# Tuning a minibinder against the toxin RelE

The target was RelE, an addiction module toxin from Bdellovibrionota, possibly represented here by a single domain.

Target sequence: MRRLFVQSTGFYRILNHRPDGEEILRRIEWEILNNPEVGDLVQSTGGVRKMRIADHSRGKGKRGGMRVLYLDLPDRNHTHLIWIYSKDDADDLSPSGKKMIRLLVEKIKGAFK

Starting 63-residue binder: EKIVKSKDPDIKMIVYEDEVVAAAKVGGLTITKRAIEKMSKKEAKEFLKEFEEAKKELEEALK

Folding the sequences together gives this model.
């Protein structure tokens, strides 16, 4: 299975600051390659999904690890990696956070239709 | 593993036994094309050409 992945600037910066960033990216991309619908839909975002992934450097499994926000464009076999955060940093997306993500989704869909 | 060189110096590609990865930066974004499959030398060159075309399409879309 083949797929193009596009990292948003925020997503890239977070992983690039980690020495294990490439290991994390590979695991994210492998899970999405195996099942693009692995994450749950996040309401009011225009199709963004949230998946869980382990944080091996901190010894955290999927429940206590990280969350990845991504948008899959099935017509193009593209996946946009929008954001990544630790469970320790956030429980839920705020309404303002969802609005920012929705605006980004509109830009992505407009650019890559 | 084998590193495959592209005419585009911004593209990096590595062929592993069961995986192929190409990566580049476009307009401040980082893109990756990943395949979990065995590829012959000819197939890997076709994969690289596909990635080069995808990079060009993204450059046009971001204008």
């Amino acid at each position: 299975m083949r797929r193009l992945f596009v990292q948003s600037t925020g997503f890239y910066r977070i992983l690039n600051h980690r020495p294990d960033g490439e290991e994390i990216l590979r695991r994210i991309e492998w899970e999405i390659l195996n099942n693009p619908e692995v994450g749950d839909l996040v309401q009011s975002t225009g199709g963004v999904r949230k998946m869980r992934i382990a944080d091996h450097s901190r010894g955290k499994g999927k429940r206590g690890g990280m969350r990845v926000l991504y948008l899959d464009l099935p017509d193009r076999n593209h996946t946009h990696l929008i954001w990544i955060y630790s469970k320790d940093d956030a429980d839920d997306l705020s309404p303002s956070g969802k609005k920012m993500i929705r605006l980004l989704v509109e830009k992505i869909k407009g650019a890559f239709k | 593993e084998k590193i495959v060189k592209s005419k585009d110096p911004d593209i990096k590609m590595i062929v592993y036994e069961d995986e192929v990865v190409a990566a580049a930066k476009v307009g401040g974004l980082t893109i990756t094309k990943r395949a979990i499959e065995k590829m012959s030398k000819k197939e890997a060159k076709e994969f690289l050409k596909e990635f080069e075309e995808a990079k060009k399409e993204l450059e046009e879309a971001l204008k």

The site comprised the target's N-terminal strand (roughly R2 to Q7), an adjacent helical face including R26, E29, W30 and L33, and a C-terminal patch around F112. The binder's third strand paired with the target strand through backbone hydrogen bonds, while its helix lay over target R2, L4 and F112.

All structures were predicted, and the binding outcomes were computed from them rather than measured. Each variant swapped binder residues in the incumbent, the best design so far, and was compared with it.

## Variant 1: A35G + A61V

Binder A35 rested on target R2, and helix residue A61 only grazed target A111 and F112. Engineered into the starting design, the swaps tightened predicted binding, and the variant became the incumbent. G35 made little contact, but V61 packed on target F112. Valine's extra carbons probably suited that aromatic surface, though neither swap was tested alone.

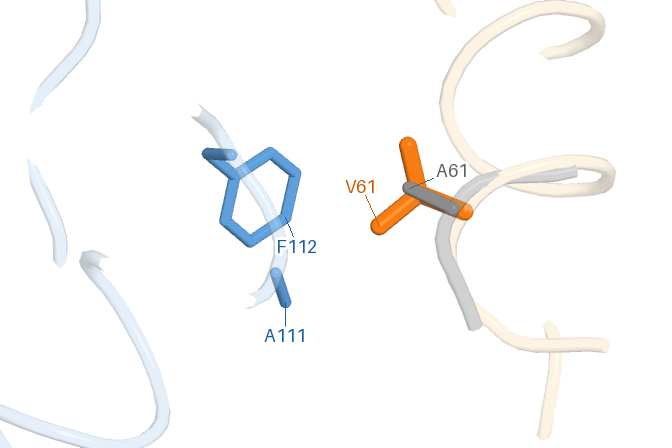
A61V beside target A111 and F112, with the old side chain gray, the new one orange and target residues blue. In every panel, a dashed line is a polar contact in that particular model; only those that persist from model to model count as bonds in the text.

## Variant 2: E19V + E50V

Binder E19, in the second strand, formed a salt bridge with target R26 and a hydrogen bond with target W30; helix residue E50 paired with target R2. Predicted affinity fell sharply, and the incumbent stayed. No reliable pose emerged. The valines may have left both target arginines short of a countercharge.

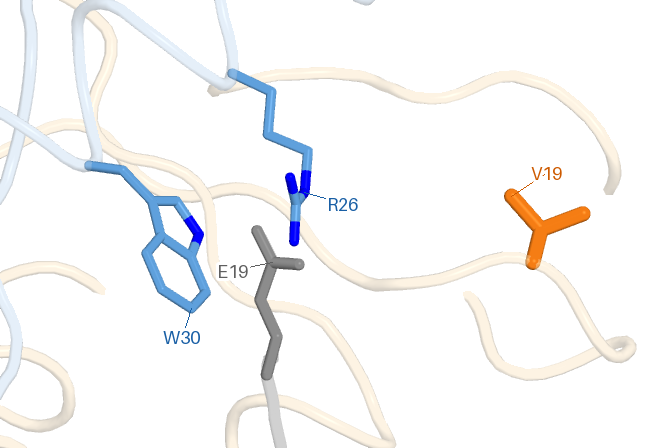
E19V laid onto the earlier pose, near target R26 and W30.

## Variant 3: K25V + T32L

Binder K25 brushed target Y12, while T32 paired its backbone with target F5 and lay against target E29. The variant was predicted to bind far worse. The model could not place it confidently. Losing threonine, a good strand former, may have disturbed the pairing.

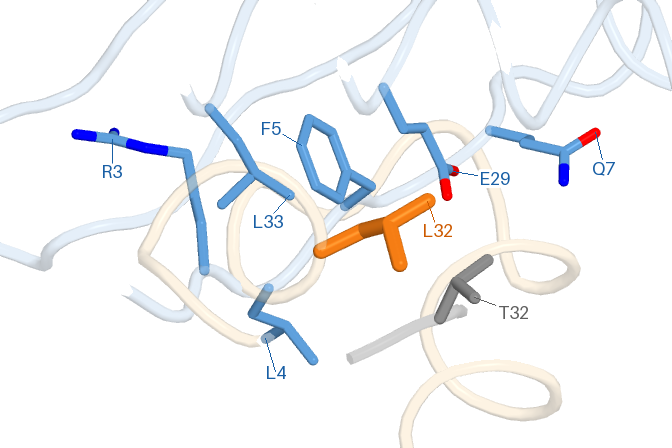
T32L laid onto the earlier pose, near target F5 and E29.

## Variant 4: R34Y + G35I

Binder R34, in the pairing strand, bonded to the backbone of target R3, formed a salt bridge with target E29 and packed on target L33 and the like-charged R26. Binder G35 skimmed target M1 and R2. Against the target, the variant performed far worse than the incumbent in prediction. Its placement was uncertain, leaving lost charge and crowding as possible causes.

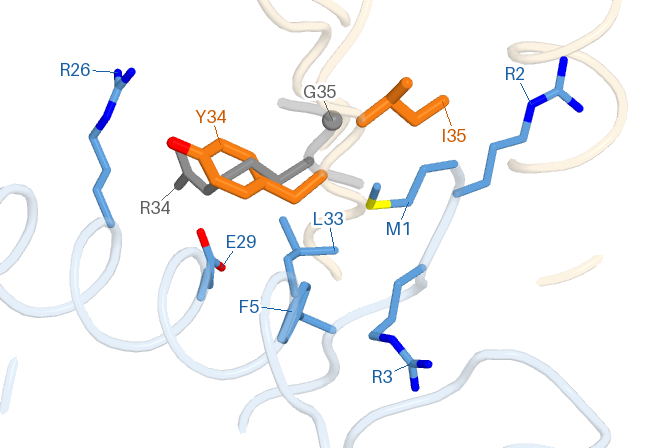
R34Y + G35I near target M1, R2, R26 and E29.

## Variant 5: E19L + R34D

Binder E19 and R34 formed complementary salt bridges with target R26 and E29, respectively. The swaps greatly loosened predicted binding. No dependable pose was found. Leucine could not pair with target R26, and aspartate would probably repel target E29.

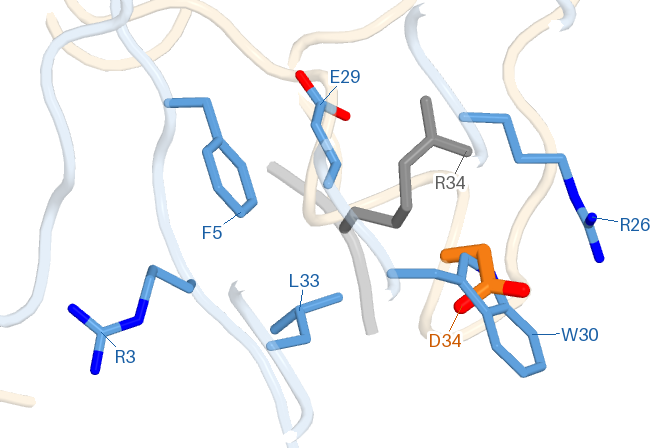
R34D laid onto the earlier pose, near target R26 and E29.

## Variant 6: L29N + R34N

Binder L29 sat lightly by target V6, Q7 and T9, and R34 paired with target E29. Computed affinity decreased steeply. Binder N29 hydrogen-bonded to the backbone of target Q7, and binder N34 to target E29, while binder E19 lost target W30. Neutral hydrogen bonds apparently did not replace the salt bridge and arginine's broad packing.

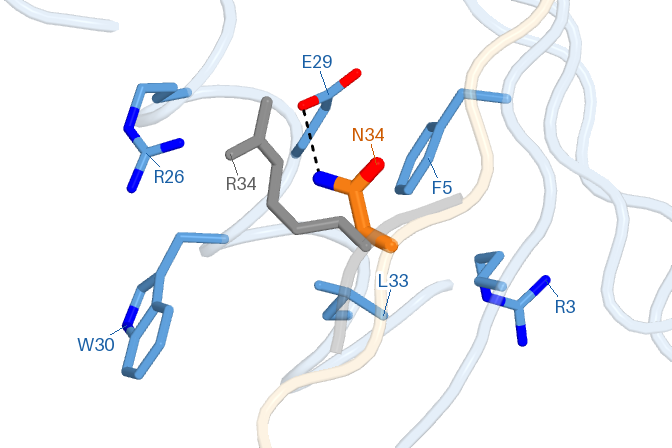
R34N among target F5, R26, E29 and L33.

## Variant 7: K33A + L48K

Binder K33, in the pairing strand, lay against target R2; helix residue L48 had no lasting target contact. The variant was expected to bind much worse. Binder A33 only grazed target R3 and L4, K48 made no steady contact, and binder I36 and E37 each lost an interaction. Lysine's long chain may have supported this end of the interface, or K48 may have unsettled the fold.

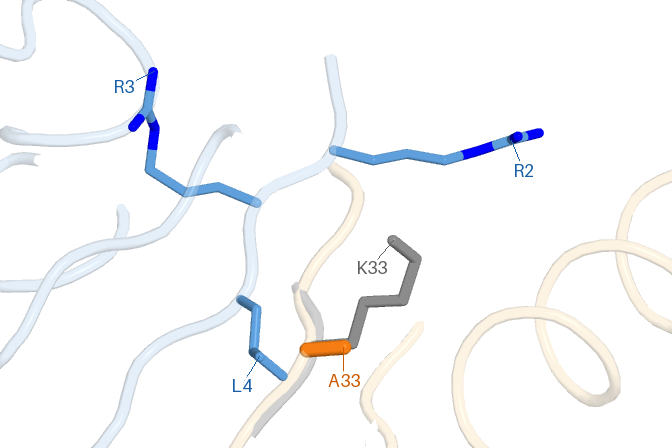
K33A beside target R2, R3 and L4.

## Variant 8: R34Y + M39Y

Binder R34 held its salt bridge to target E29, and loop residue M39 just reached target R2. In prediction, the variant performed worse than the incumbent. Y34 kept the backbone bond and packed widely, including on target F5 and W30, while Y39 stayed peripheral. The ring seemingly could not offset losing the salt bridge and binder E19's hold on target W30.

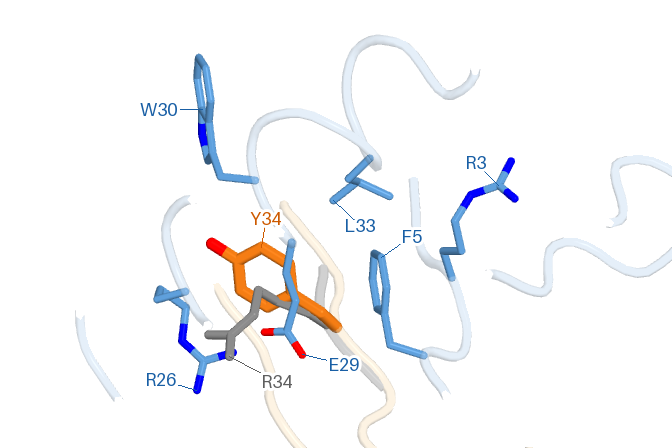
R34Y among target F5, E29, W30 and L33.

## Variant 9: I36K + E37G

Binder I36 ended the pairing strand, bonding to the backbone of target M1 and packing on target W30 and L33. Loop residue E37 bonded to target M1 and formed a salt bridge with target R2. The swaps strengthened predicted binding, making this the new incumbent.

K36 kept the backbone bond and the W30 contact and added a hydrogen bond to target N34. G37 made no steady contact, but binder E50, still paired with target R2, now also packed on it. Lysine plausibly suited this spot by laying its carbon chain on the ring while its amine reached a polar partner, though glycine's flexibility may also have helped.

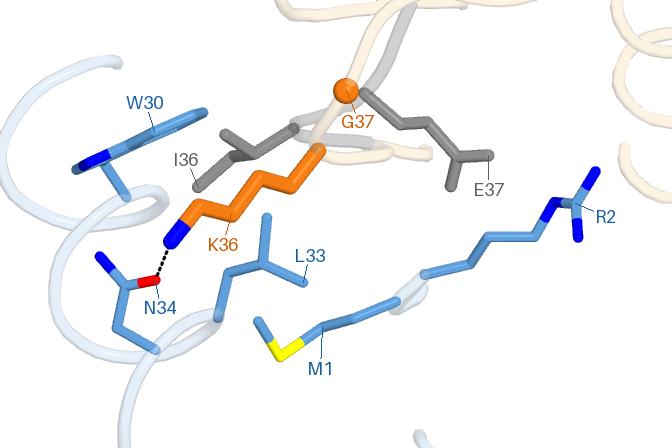
I36K + E37G near target M1, R2, W30 and N34.

## Variant 10: F47H + E50P

Binder helix residues F47 and E50 both packed on target R2, with E50 supplying a salt bridge. Predicted affinity decreased. H47 shifted to target M1, and P50 lost contact. Target R2 was thus stripped of close partners, and proline may also have distorted the helix.

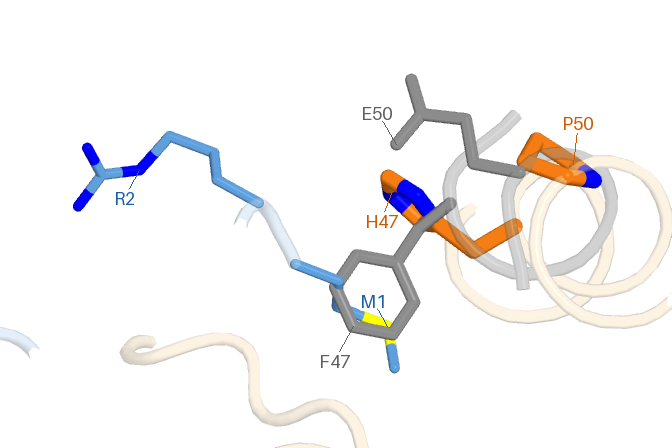
F47H + E50P beside target M1 and R2.

## Variant 11: R34H + A54W

Binder R34 lay on target F5 and R26 and paired with target E29; helix residue A54 sat on target L4. The variant was modelled to bind far worse. H34 offered target E29 only a hydrogen bond, W54 reached target L4 and H78, and binder E50 stopped packing on target R2. The lost charge likely mattered, and tryptophan may have displaced the helix.

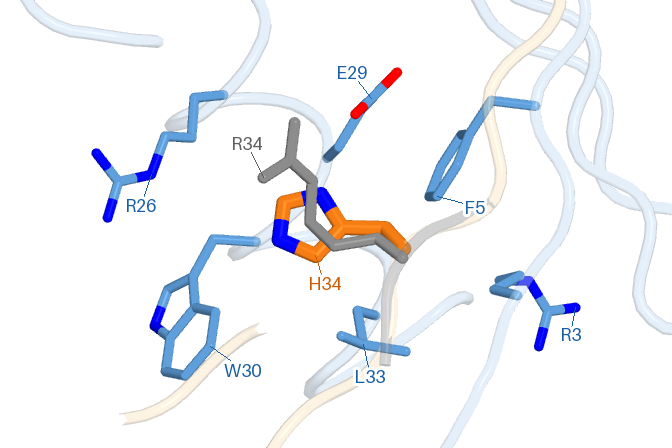
R34H among target F5, R26, E29 and L33.

## Variant 12: R34W + L58Y

Binder R34 was salt-bridged to target E29, and helix residue L58 rested on target F112. The variant's computed performance fell far below the incumbent's. W34 hydrogen-bonded to target E29, and Y58 to target H78 and H80, but binder E19, T30 and T32 all lost packing. The large rings may have made their contacts at the expense of the strands' fit.

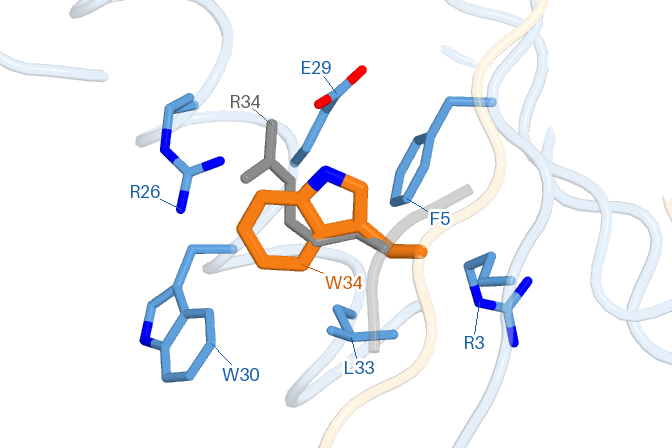
R34W among target F5, R26, E29 and W30.

## Variant 13: L29M + E43N

Binder L29 lightly touched target V6, Q7 and T9, and helix residue E43 was at the fringe of target R2. The swaps loosened predicted binding. M29 packed on target V6, and N43 made no steady contact. These small contact changes did not explain the decline.

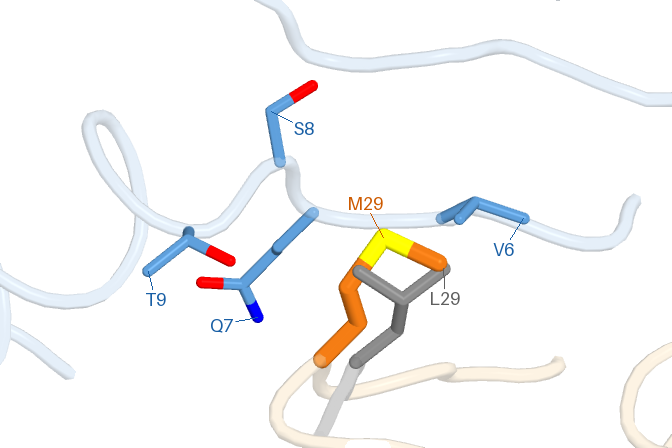
L29M beside target V6, Q7, S8 and T9.

## Variant 14: E50V + A54R

Binder E50 paired with target R2, and A54 sat on target L4. Expected affinity dropped heavily. V50 lost contact, while R54 hydrogen-bonded to target H78 and the backbone of target R76. Binder E57's salt bridge to R76 disappeared, as did binder K36's bond to target N34. Removing an acid and adding a base probably suited this arginine-bearing surface poorly.

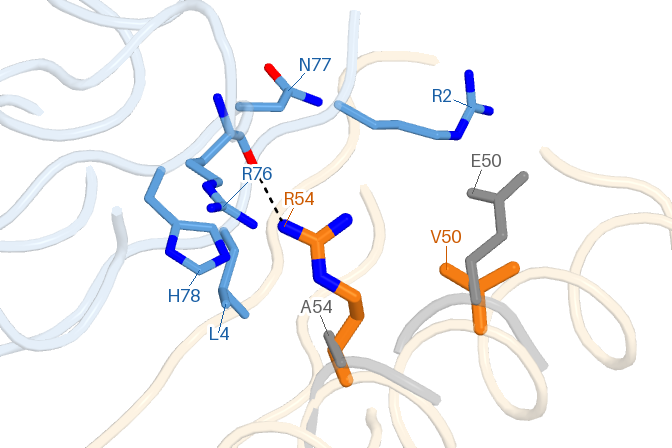
E50V + A54R near target R2, L4, R76 and H78.

## Variant 15: K33N + E57Q

Binder K33 packed on target R2, and helix residue E57 formed a salt bridge with target R76. The variant was predicted to bind much worse. N33 merely brushed target R3 and L4, Q57 lost contact, and binder A54 came off target L4. Without its charge pair, the helix may have sat less snugly.

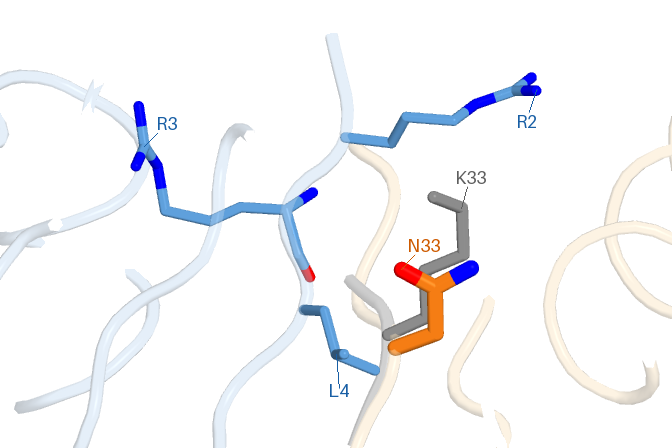
K33N beside target R2, R3 and L4.

## Variant 16: R34Y + E43A

Binder R34 paired with target E29, while E43 grazed target R2. In prediction, the variant performed far worse than the incumbent. Y34 again packed broadly without a salt bridge, and A43 made no steady contact. Binder E19 lost target W30, and binder K36 lost target N34, suggesting that the ring disturbed its neighbours.

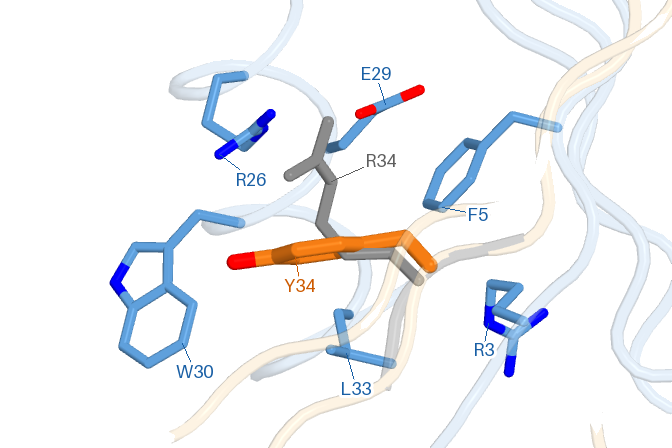
R34Y among target F5, R26, E29 and W30.

## Variant 17: L29A + V61T

Binder L29 skimmed target V6, Q7 and T9, and V61 packed on target A111 and F112. The swaps weakened modelled binding. A29 barely reached the target, T61 kept both contacts, and binder E50 no longer packed on target R2. Threonine resembles valine in shape, so its hydroxyl may have been unwelcome on this nonpolar patch, though A29 could also have contributed.

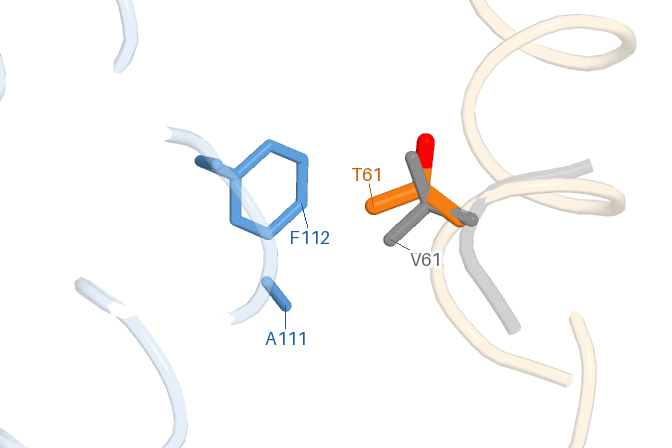
V61T beside target A111 and F112.

## Variant 18: K33I + L58Q

Binder K33 lay on target R2, and L58 on target F112. Predicted affinity decreased greatly. I33 packed on target L4 instead of R2, and Q58 made only glancing contacts. Isoleucine probably lacked lysine's reach, while polar glutamine was likely a poor partner for the aromatic ring.

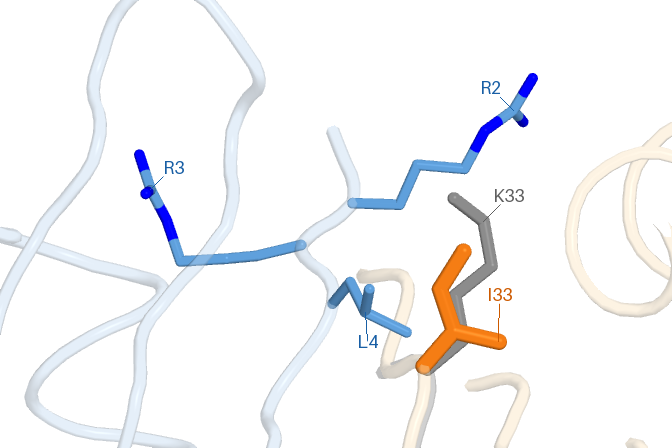
K33I beside target R2, R3 and L4.

## What the target wants from a binder

The best design was variant 9, carrying A35G + A61V + I36K + E37G. It was predicted to bind far better than the start, with a confidently modelled interface.

Final sequence: EKIVKSKDPDIKMIVYEDEVVAAAKVGGLTITKRGKGKMSKKEAKEFLKEFEEAKKELEEVLK

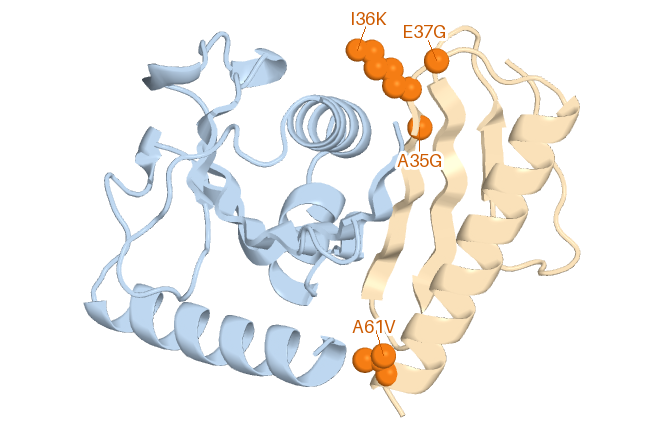
The final complex, with the target pale blue, the binder pale orange and side chains that differ from the start as orange spheres.

Swaps always came in pairs, so single-position preferences remained inferences. The predictions favored a strand in which binder T30, T32, R34 and K36 paired backbones with target Q7, F5, R3 and M1. They also favored matched charges: binder R34 with target E29, and binder E19, E50 and E57 with target R26, R2 and R76. Every variant replacing R34 fared worse, even with wider packing.

Long lysines suited binder position 33, against target R2, and position 36, over target W30 and reaching N34. Glycines were accommodated at binder 35 and 37. Along the binder helix, the predictions favored nonpolar side chains: F47 on target R2, F51 and a small A54 on target L4, and L58 and V61 on target F112. They disfavored removing those four salt bridges, adding bulk at binder 54, and putting polar groups against target F112.